# Mutational analysis of a minibinder against D-alanyl-D-alanine dipeptidase

The binder covered a largely helical surface of bacterial D-alanyl-D-alanine dipeptidase, where a patch of alanine, leucine and threonine side chains was bordered by charged residues and by loops bearing proline and tyrosine. All structures and effects on binding described here were computed, and none was measured.

Target sequence: MTKAWGAVAFAMVLSACAPERAPTPEPTPATETQTPDFVDVRALAPDIVVEIRYAGADNFVGRPIAGYEAAVCLLSRDAATALAAVHERLRASGRAIKVYDCYRPARAVADFAVWARDLDDQRTKAEYYPNVDKAQLFELGYIAERSGHSRGSTVDVTLVDWATGAEIDMGTSYDLFDPRSWPSDESVGAAARENRRVLAAAMRTYGFTPLQEEWWHFTLENEPYPQTFFDVPVR

Starting 70-residue minibinder: MKIKPLKDLTDKQWELFVEFFREFNEAYRKKKGEGPPPKNFKDMIEHRDVLLENPELKKKFEKLLKEILK

Modelled complex:
């Protein structure tokens, strides 16, 4: 679960131990025999920049992650259409969306959990969690047993310059496990805070809700599959 | 009559939607310039004035709506 640190408490909108939560619906088992209606976002936005970090080695684990057999952004039809509209909206201000992740198979989330429990593997600490004890990644909510990405309507995105594709300063790199990654963090400087606000406003216009703990993470408000954590490979 | 959700479209209906979506948003940008492009059928219906100068695209839109409202 990529519910970030504050979202570990299970809900939603919220989720801490002890607070009232929305009822946890029983998850529907993912079936390998039925592919959901996930589509490649590039069918709707052929010029969207896609850099699926978990299909390669440039990520907090340092290797390709189980379940990523291709570097494509798969999403529910509603999420893909909404993200394509965000991308087109940003064009008016010379900006564009770059995608780091979309649908994430449940087996990939399990692979993150295996990595998180291997405390001898600290190779990526300096880049991804310099201020966090790896033994605390679960407790602090940076790594979870389930991820909303597995429902098919959650994206990890950043802003780029439309003309050059150059990444815009968001204050931290993608997947930095640190309080500075919170959209509301004030230590990252005025320009990065403004850029985070620009991204969040564009995403919200098209029905994406931000995560409190990760400036890059957004979930479609009316998900078509709100209770199912799929485990089909990304192909 | 209610337009069915995108997830409930057949593969054929979805292919028609995708083809139309890109063409509609191009026409929208040429006529409206700035502003949020339509992302669903409701938005497209509200902004269908962009089809006034595009008889072929209007015909595709009418075909798409007829197919989806079956």
């Amino acid at each position: 679960m990529t519910k970030a640190w504050g979202a570990v408490a299970f809900a939603m909108v919220l989720s801490a131990c002890a607070p009232e939560r929305a009822p946890t619906p029983e998850p529907t088992p993912a079936t390998e025999t039925q592919t959901p209606d996930f589509v490649d976002v590039r069918a709707l936005a052929p010029d969207i920049v896609v850099e699926i970090r978990y299909a390669g080695a440039d990520n907090f684990v340092g290797r390709p992650i189980a379940g990523y057999e291709a570097a494509v952004c798969l999403l529910s039809r509603d999420a893909a259409t909404a993200l394509a509209a965000v991308h087109e909206r940003l064009r008016a201000s010379g900006r564009a969306i770059k995608v780091y992740d979309c649908y994430r198979p449940a087996r990939a989330v399990a692979d993150f959990a295996v990595w998180a429990r291997d405390l001898d593997d600290q190779r990526t600490k300096a880049e991804y969690y310099p201020n966090v004890d790896k033994a605390q990644l679960f407790e602090l909510g940076y790594i979870a047993e389930r991820s909303g990405h597995s429902r098919g309507s959650t994206v990890d995105v950043t802003l780029v310059d439309w003309a050059t594709g150059a990444e815009i300063d968001m204050g931290t790199s993608y997947d930095l496990f640190d309080p500075r990654s919170w959209p509301s963090d004030e230590s990252v400087g005025a320009a990065a805070r403004e850029n985070r606000r620009v991204l969040a406003a564009a995403m919200r216009t098209y029905g994406f809700t931000p995560l409190q703990e990760e400036w890059w993470h957004f979930t479609l408000e009316n998900e078509p599959y709100p209770q199912t954590f799929f485990d089909v490979p990304v192909r | 009559m209610k337009i069915k959700p995108l997830k409930d479209l057949t593969d054929k209906q979805w292919e028609l939607f995708v083809e139309f979506f890109r063409e509609f948003n191009e026409a929208y940008r040429k006529k409206k310039g700035e502003g949020p492009p339509p992302k669903n059928f409701k938005d497209m219906i509200e902004h269908r004035d962009v089809l006034l100068e595009n008889p072929e695209l209007k015909k595709k839109f009418e075909k798409l709506l007829k197919e989806i409202l079956k």

In the starting model, the binder's first helix laid W14, F17, V18, F21 and R22 across target residues V39, A43, L44, P46, R77, T81 and A84. At one end, binder L6, L9 and D11 gathered around target R77. At the other, binder R29 formed a salt bridge with target E88, and the following loop reached target Y206. Each candidate was made from, and compared with, the current lead, meaning the best design up to that point.

## 1. Positions 9 and 17

The effect of L to V at position 9, together with F to L at position 17, was to reduce predicted binding sharply. In the starting design, the backbone of binder loop residue L9 hydrogen-bonded to target R77, while F17 in the first helix rested against target T81. The candidate could not be placed reliably on the target, so its contacts were unknown. Both mutations shortened a hydrophobic side chain, but their contributions could not be separated, and neither was kept.

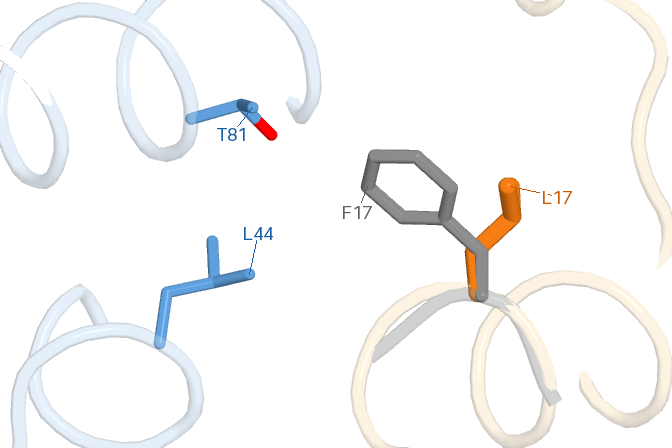
F to L at position 17, overlaid on the earlier pose, with the old side chain in gray, the new one in orange and target L44 and T81 in blue. Dashes in these pictures mark polar contacts in a single prediction; the text goes by what most predictions agree on, which may be fewer bonds.

## 2. Positions 6 and 17

The binder with L to K at position 6 and F to L at position 17 was a far weaker predicted hit than the current lead. L6, in the binder's opening loop, had lain against target R77, D78 and T81 and made a backbone hydrogen bond to R77. No dependable binding arrangement emerged for the candidate, which was dropped. A lysine beside target R77 may have been repelled, although the mutation at position 17, shared with the previous candidate, could also have been responsible.

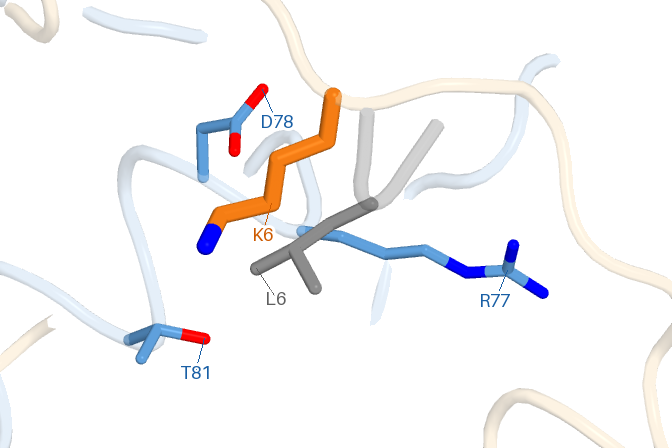
L to K at position 6, overlaid on the earlier pose, with target R77, D78 and T81.

## 3. Position 14

W to I at position 14 was evaluated, and this binder was predicted to bind much more weakly than the current lead. From the first helix, the tryptophan had spanned target V39, L44 and R77. With isoleucine, the binder's placement became uncertain. A broad indole ring can cover aliphatic groups and the flank of an arginine at once, a reach that isoleucine probably lacked. W14 was retained.

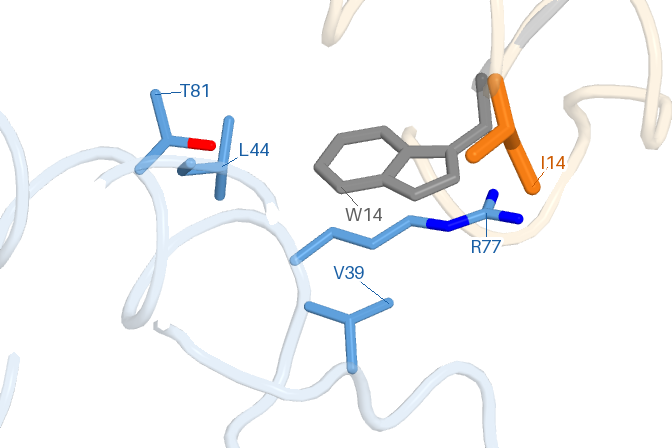
W to I at position 14, overlaid on the earlier pose, with target V39, L44, R77 and T81.

## 4. Position 6

Against the target, L to S at position 6 made for a worse binder in the prediction. Serine preserved the backbone hydrogen bond and contact with target R77, and it added a hydrogen bond to target D78. However, the leucine's packing against D78 and T81 disappeared, as did a distant contact between binder P37 and target A85. The new polar bond apparently did not repay the lost nonpolar surface, and L6 stayed.

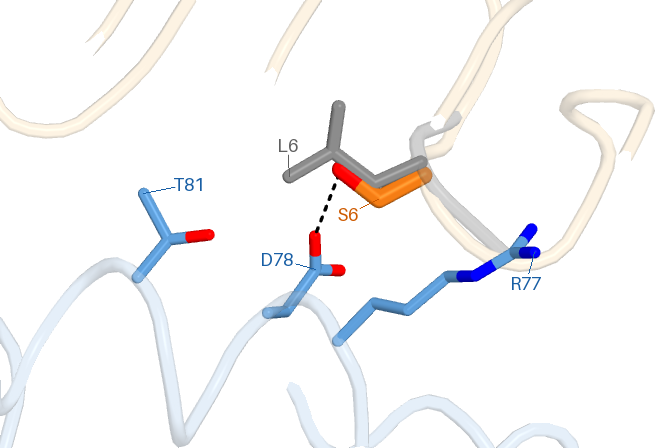
L to S at position 6, with target R77, D78 and T81.

## 5. Position 25

What N to M at position 25 did was boost predicted binding. The asparagine, in the first helix, had made no lasting contact with the target, whereas methionine reached target E88. A long, flexible, nonpolar side chain can lie along the methylene groups of a glutamate, and methionine also favors helices more than asparagine does. Either property may have helped. Although binder P37 lost its contact with target A85, this candidate became the current lead.

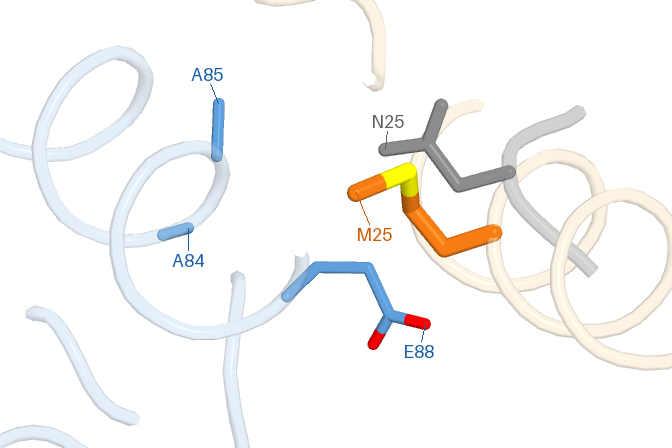
N to M at position 25, with target A84, A85 and E88.

## 6. Positions 20 and 40

The binder with F to V at position 20 and N to D at position 40 was a stronger predicted hit than the current lead. Position 20 lay in the first helix and position 40 in the loop beyond it, and neither engaged the target consistently before or after mutation. The contacts therefore did not explain the gain, which could not be assigned to either mutation alone. Both were carried forward with M25.

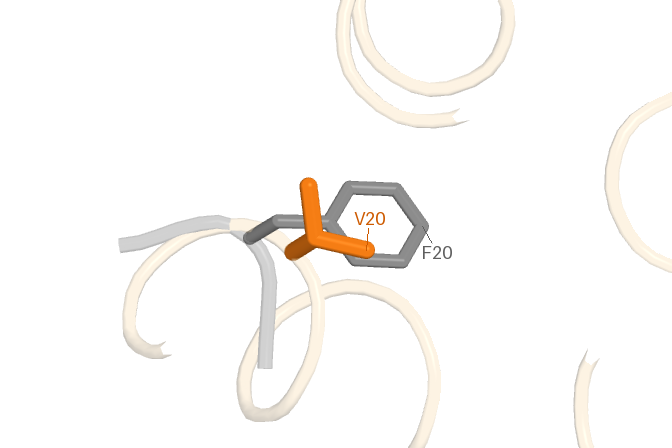
F to V at position 20, with no target residue near enough to be drawn.

## 7. Position 14

When W to F at position 14 was evaluated, the binder was computed to bind more weakly than the current lead. Phenylalanine met the same target residues as tryptophan, namely V39, L44 and R77. An aromatic ring thus seemed able to preserve the arrangement where isoleucine had not, but the smaller ring presumably covered these partners less fully. The mutation was not adopted.

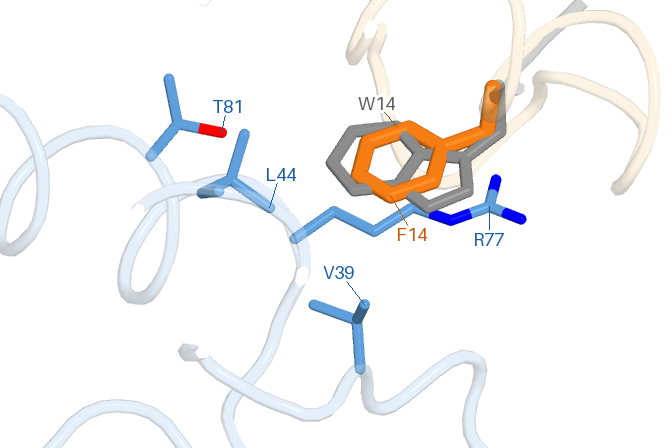
W to F at position 14, with target V39, L44, R77 and T81.

## 8. Positions 8 and 18

D to S at position 8, combined with V to L at position 18, made for a worse modelled binder. In the opening loop, D8 had only grazed target R77, and serine found no regular partner. In the helix, V18 had contacted target L44, and leucine reached A43 as well.

Elsewhere, binder K7 gained a hydrogen bond to the backbone of target P224 and binder R29 met target W162, but binder R22 lost its hold on target L44 and P46. The larger leucine may have displaced R22, one helical turn away, or removing a negative charge near target R77 may have been costly. Neither mutation was kept.

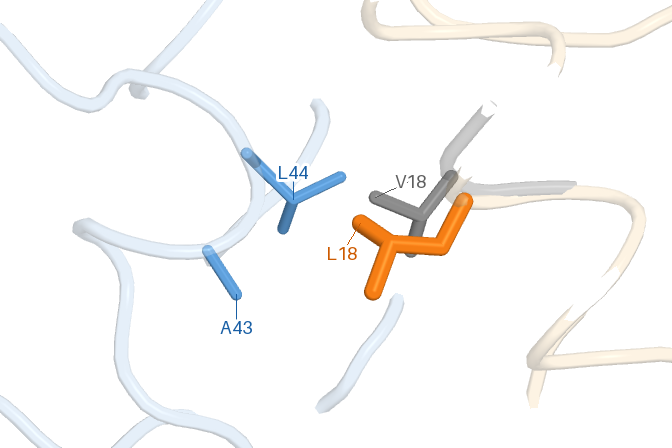
V to L at position 18, with target A43 and L44.

## 9. Position 22

R to M at position 22 essentially left predicted binding as it was. Methionine lay against target L44 and P46, just as arginine had. This suggested that the helix position worked through the nonpolar length of its side chain, with little need for a positive charge. Since there was no clear gain, the current lead kept R22.

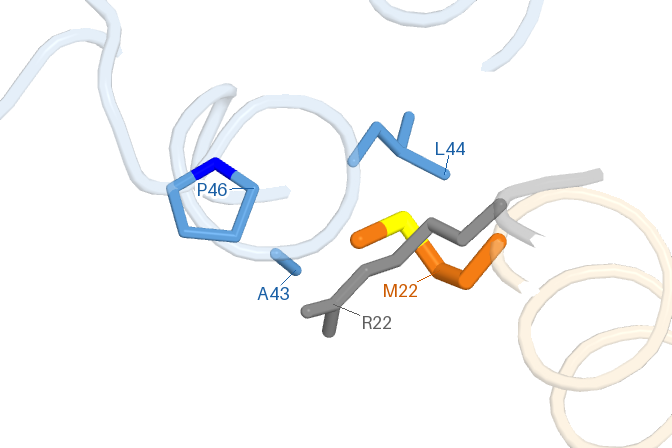
R to M at position 22, with target A43, L44 and P46.

## 10. Positions 7 and 17

With K to W at position 7 and F to Y at position 17, the binder was a much weaker computed hit than the current lead. At loop position 7, the contact moved from target Y225 to P224, while tyrosine at position 17 still rested on target T81. These modest differences did not account for so large a loss. A bulky ring in the loop or a partly buried hydroxyl on the helix could have been unfavorable, and both mutations were discarded.

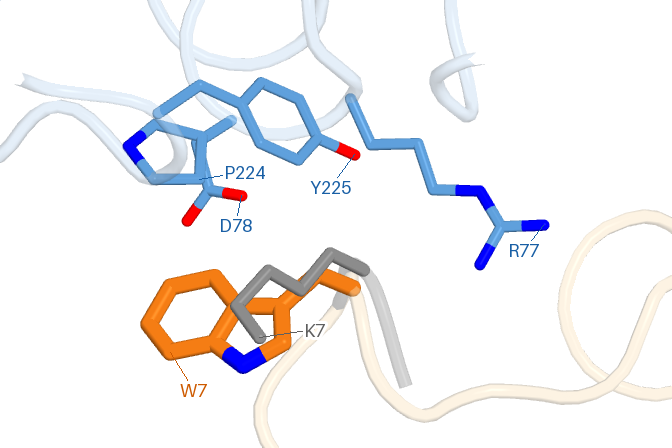
K to W at position 7, with target R77, D78, P224 and Y225.

## 11. Position 25

M to R at position 25 was evaluated, and the resulting binder was expected to bind far more weakly than the current lead. In that lead, methionine sat against target A85. Arginine instead contacted target A84 and hydrogen-bonded to the backbones of target L44 and A84, while binder F21 lost its own contact with A84. The charged group seemed to intrude on the nonpolar patch, where hydrogen bonds may not have offset the cost of shedding water and disturbing F21. M25 remained.

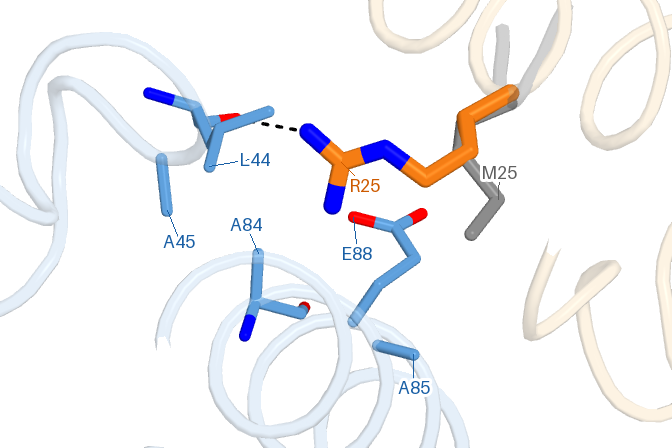
M to R at position 25, with target L44, A45, A84, A85 and E88.

## 12. Position 21

Against this surface, F to R at position 21 made for a far worse predicted binder. F21 had projected from the first helix into the middle of the site, touching target L44, T81 and A84. The arginine candidate gave no trustworthy model of the complex and was set aside. These uncharged target side chains suited a phenyl ring and probably offered little to compensate for a buried charge.

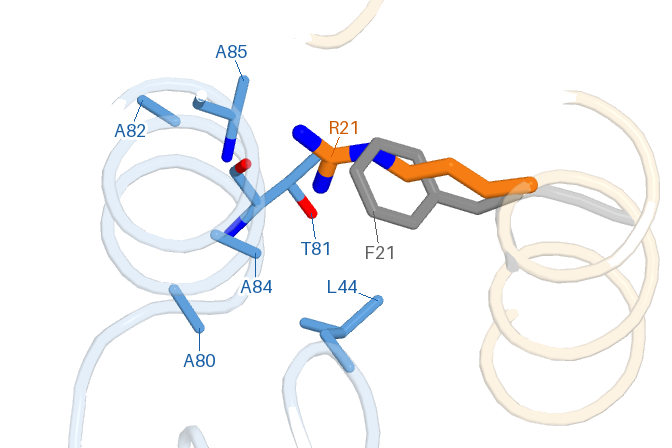
F to R at position 21, overlaid on the earlier pose, with target L44, A80, T81, A82, A84 and A85.

## 13. Positions 7 and 17

The joint effect of K to V at position 7 and F to L at position 17 was a large reduction in computed binding. The binder shifted on the target. Where K7 had contacted target Y225, valine touched both P224 and Y225 and made a backbone hydrogen bond to target D78. Binder E34 also gained a salt bridge with target R91. Leucine at position 17, however, only brushed target L44 and T81, whereas phenylalanine had sat against T81.

Neither mutation was kept. Every candidate lacking F17 had fared far worse, which pointed to a need for that side chain, although it was never changed alone.

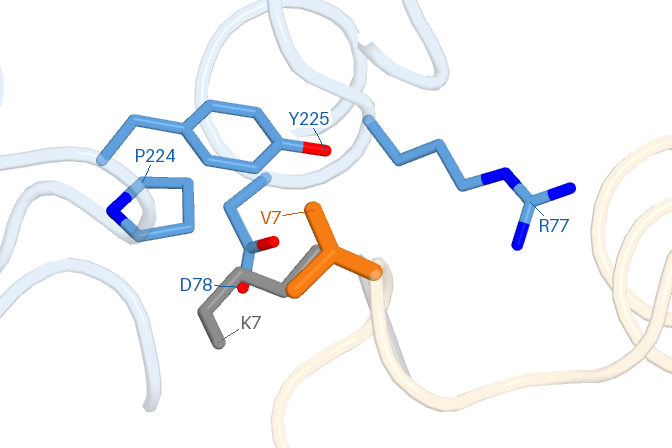
K to V at position 7, with the earlier binder overlaid on the new pose beside target R77, D78, P224 and Y225.

## 14. Position 14

The binder with W to V at position 14 was modelled as a far weaker hit than the current lead. Without the indole across target V39, L44 and R77, no well-defined position on the target was found. Like isoleucine, valine is branched close to the backbone and lacks a ring, so it probably could not bridge those residues and may also have weakened the helix. Tryptophan was again retained.

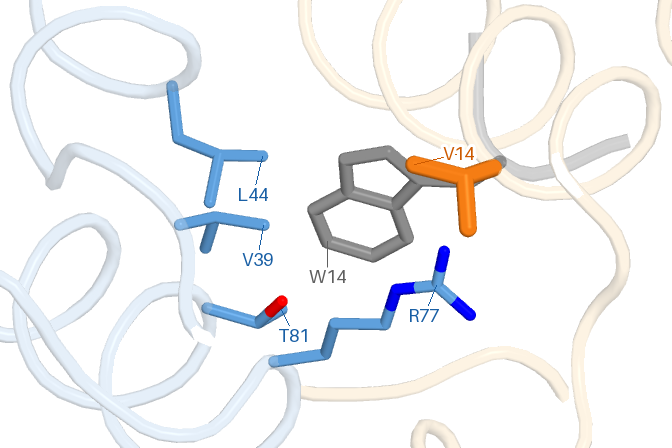
W to V at position 14, overlaid on the earlier pose, with target V39, L44, R77 and T81.

## 15. Position 70

K to E at position 70 was evaluated, and this binder was predicted to bind more strongly than the current lead. The residue lay at the binder's C-terminus and had no persistent target contact as either lysine or glutamate. The charge reversal may have acted through overall electrostatics or the binder's own fold, but the contacts offered no explanation. The mutation was kept.

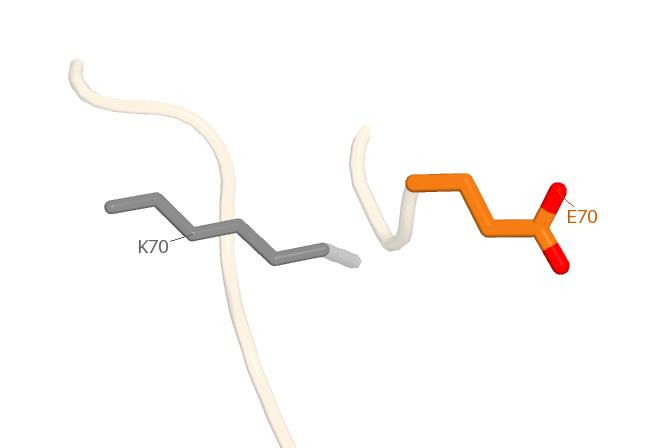
K to E at position 70, with no target residue near enough to be drawn.

## The resulting design and the target's preferences

Candidate 15 was the best design overall, with predicted binding far better than that of the start. It carried F to V at position 20, N to M at position 25, N to D at position 40 and K to E at position 70. Its complex was modelled with confidence, and among the mutated residues only M25 consistently touched the target, at A85 and E88.

Final sequence: MKIKPLKDLTDKQWELFVEVFREFMEAYRKKKGEGPPPKDFKDMIEHRDVLLENPELKKKFEKLLKEILE

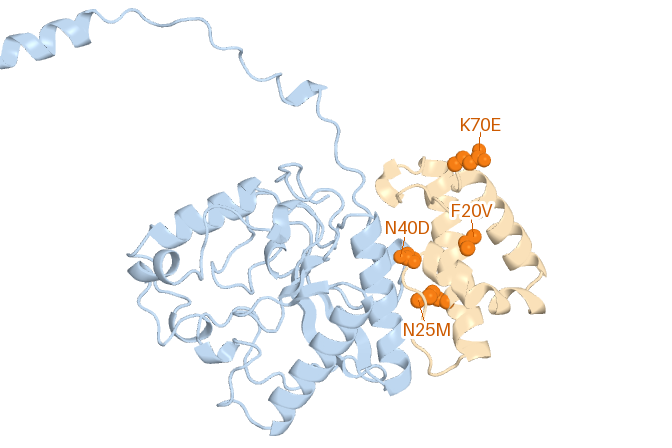
The whole final complex, with the target in pale blue, the binder in pale orange and side chains that differ from the start as orange spheres.

The predictions favored a binder helix with an aromatic, nonpolar face: tryptophan at position 14 across target V39, L44 and R77, phenylalanine at position 21 on target L44, T81 and A84, and probably phenylalanine at position 17 on target T81. Methionine at position 25 extended this face, and either arginine or methionine at position 22 covered target L44 and P46. In the opening loop, leucine was preferred at position 6.

Polar contacts flanked this core. Target R77 was held by the backbones of binder L6 and L9 and by a salt bridge from D11, while binder R29 paired with target E88 and the backbone of binder P37 bonded to target Y206. D11, R29 and P37 were never varied, so their importance remained untested.

The predictions disfavored smaller side chains at binder position 14, serine at position 6, and arginine at position 21 or 25. Extra hydrogen bonds or salt bridges did not rescue candidates that lost nonpolar packing. Some mutations away from the interface also improved predicted binding, for reasons the contacts did not reveal.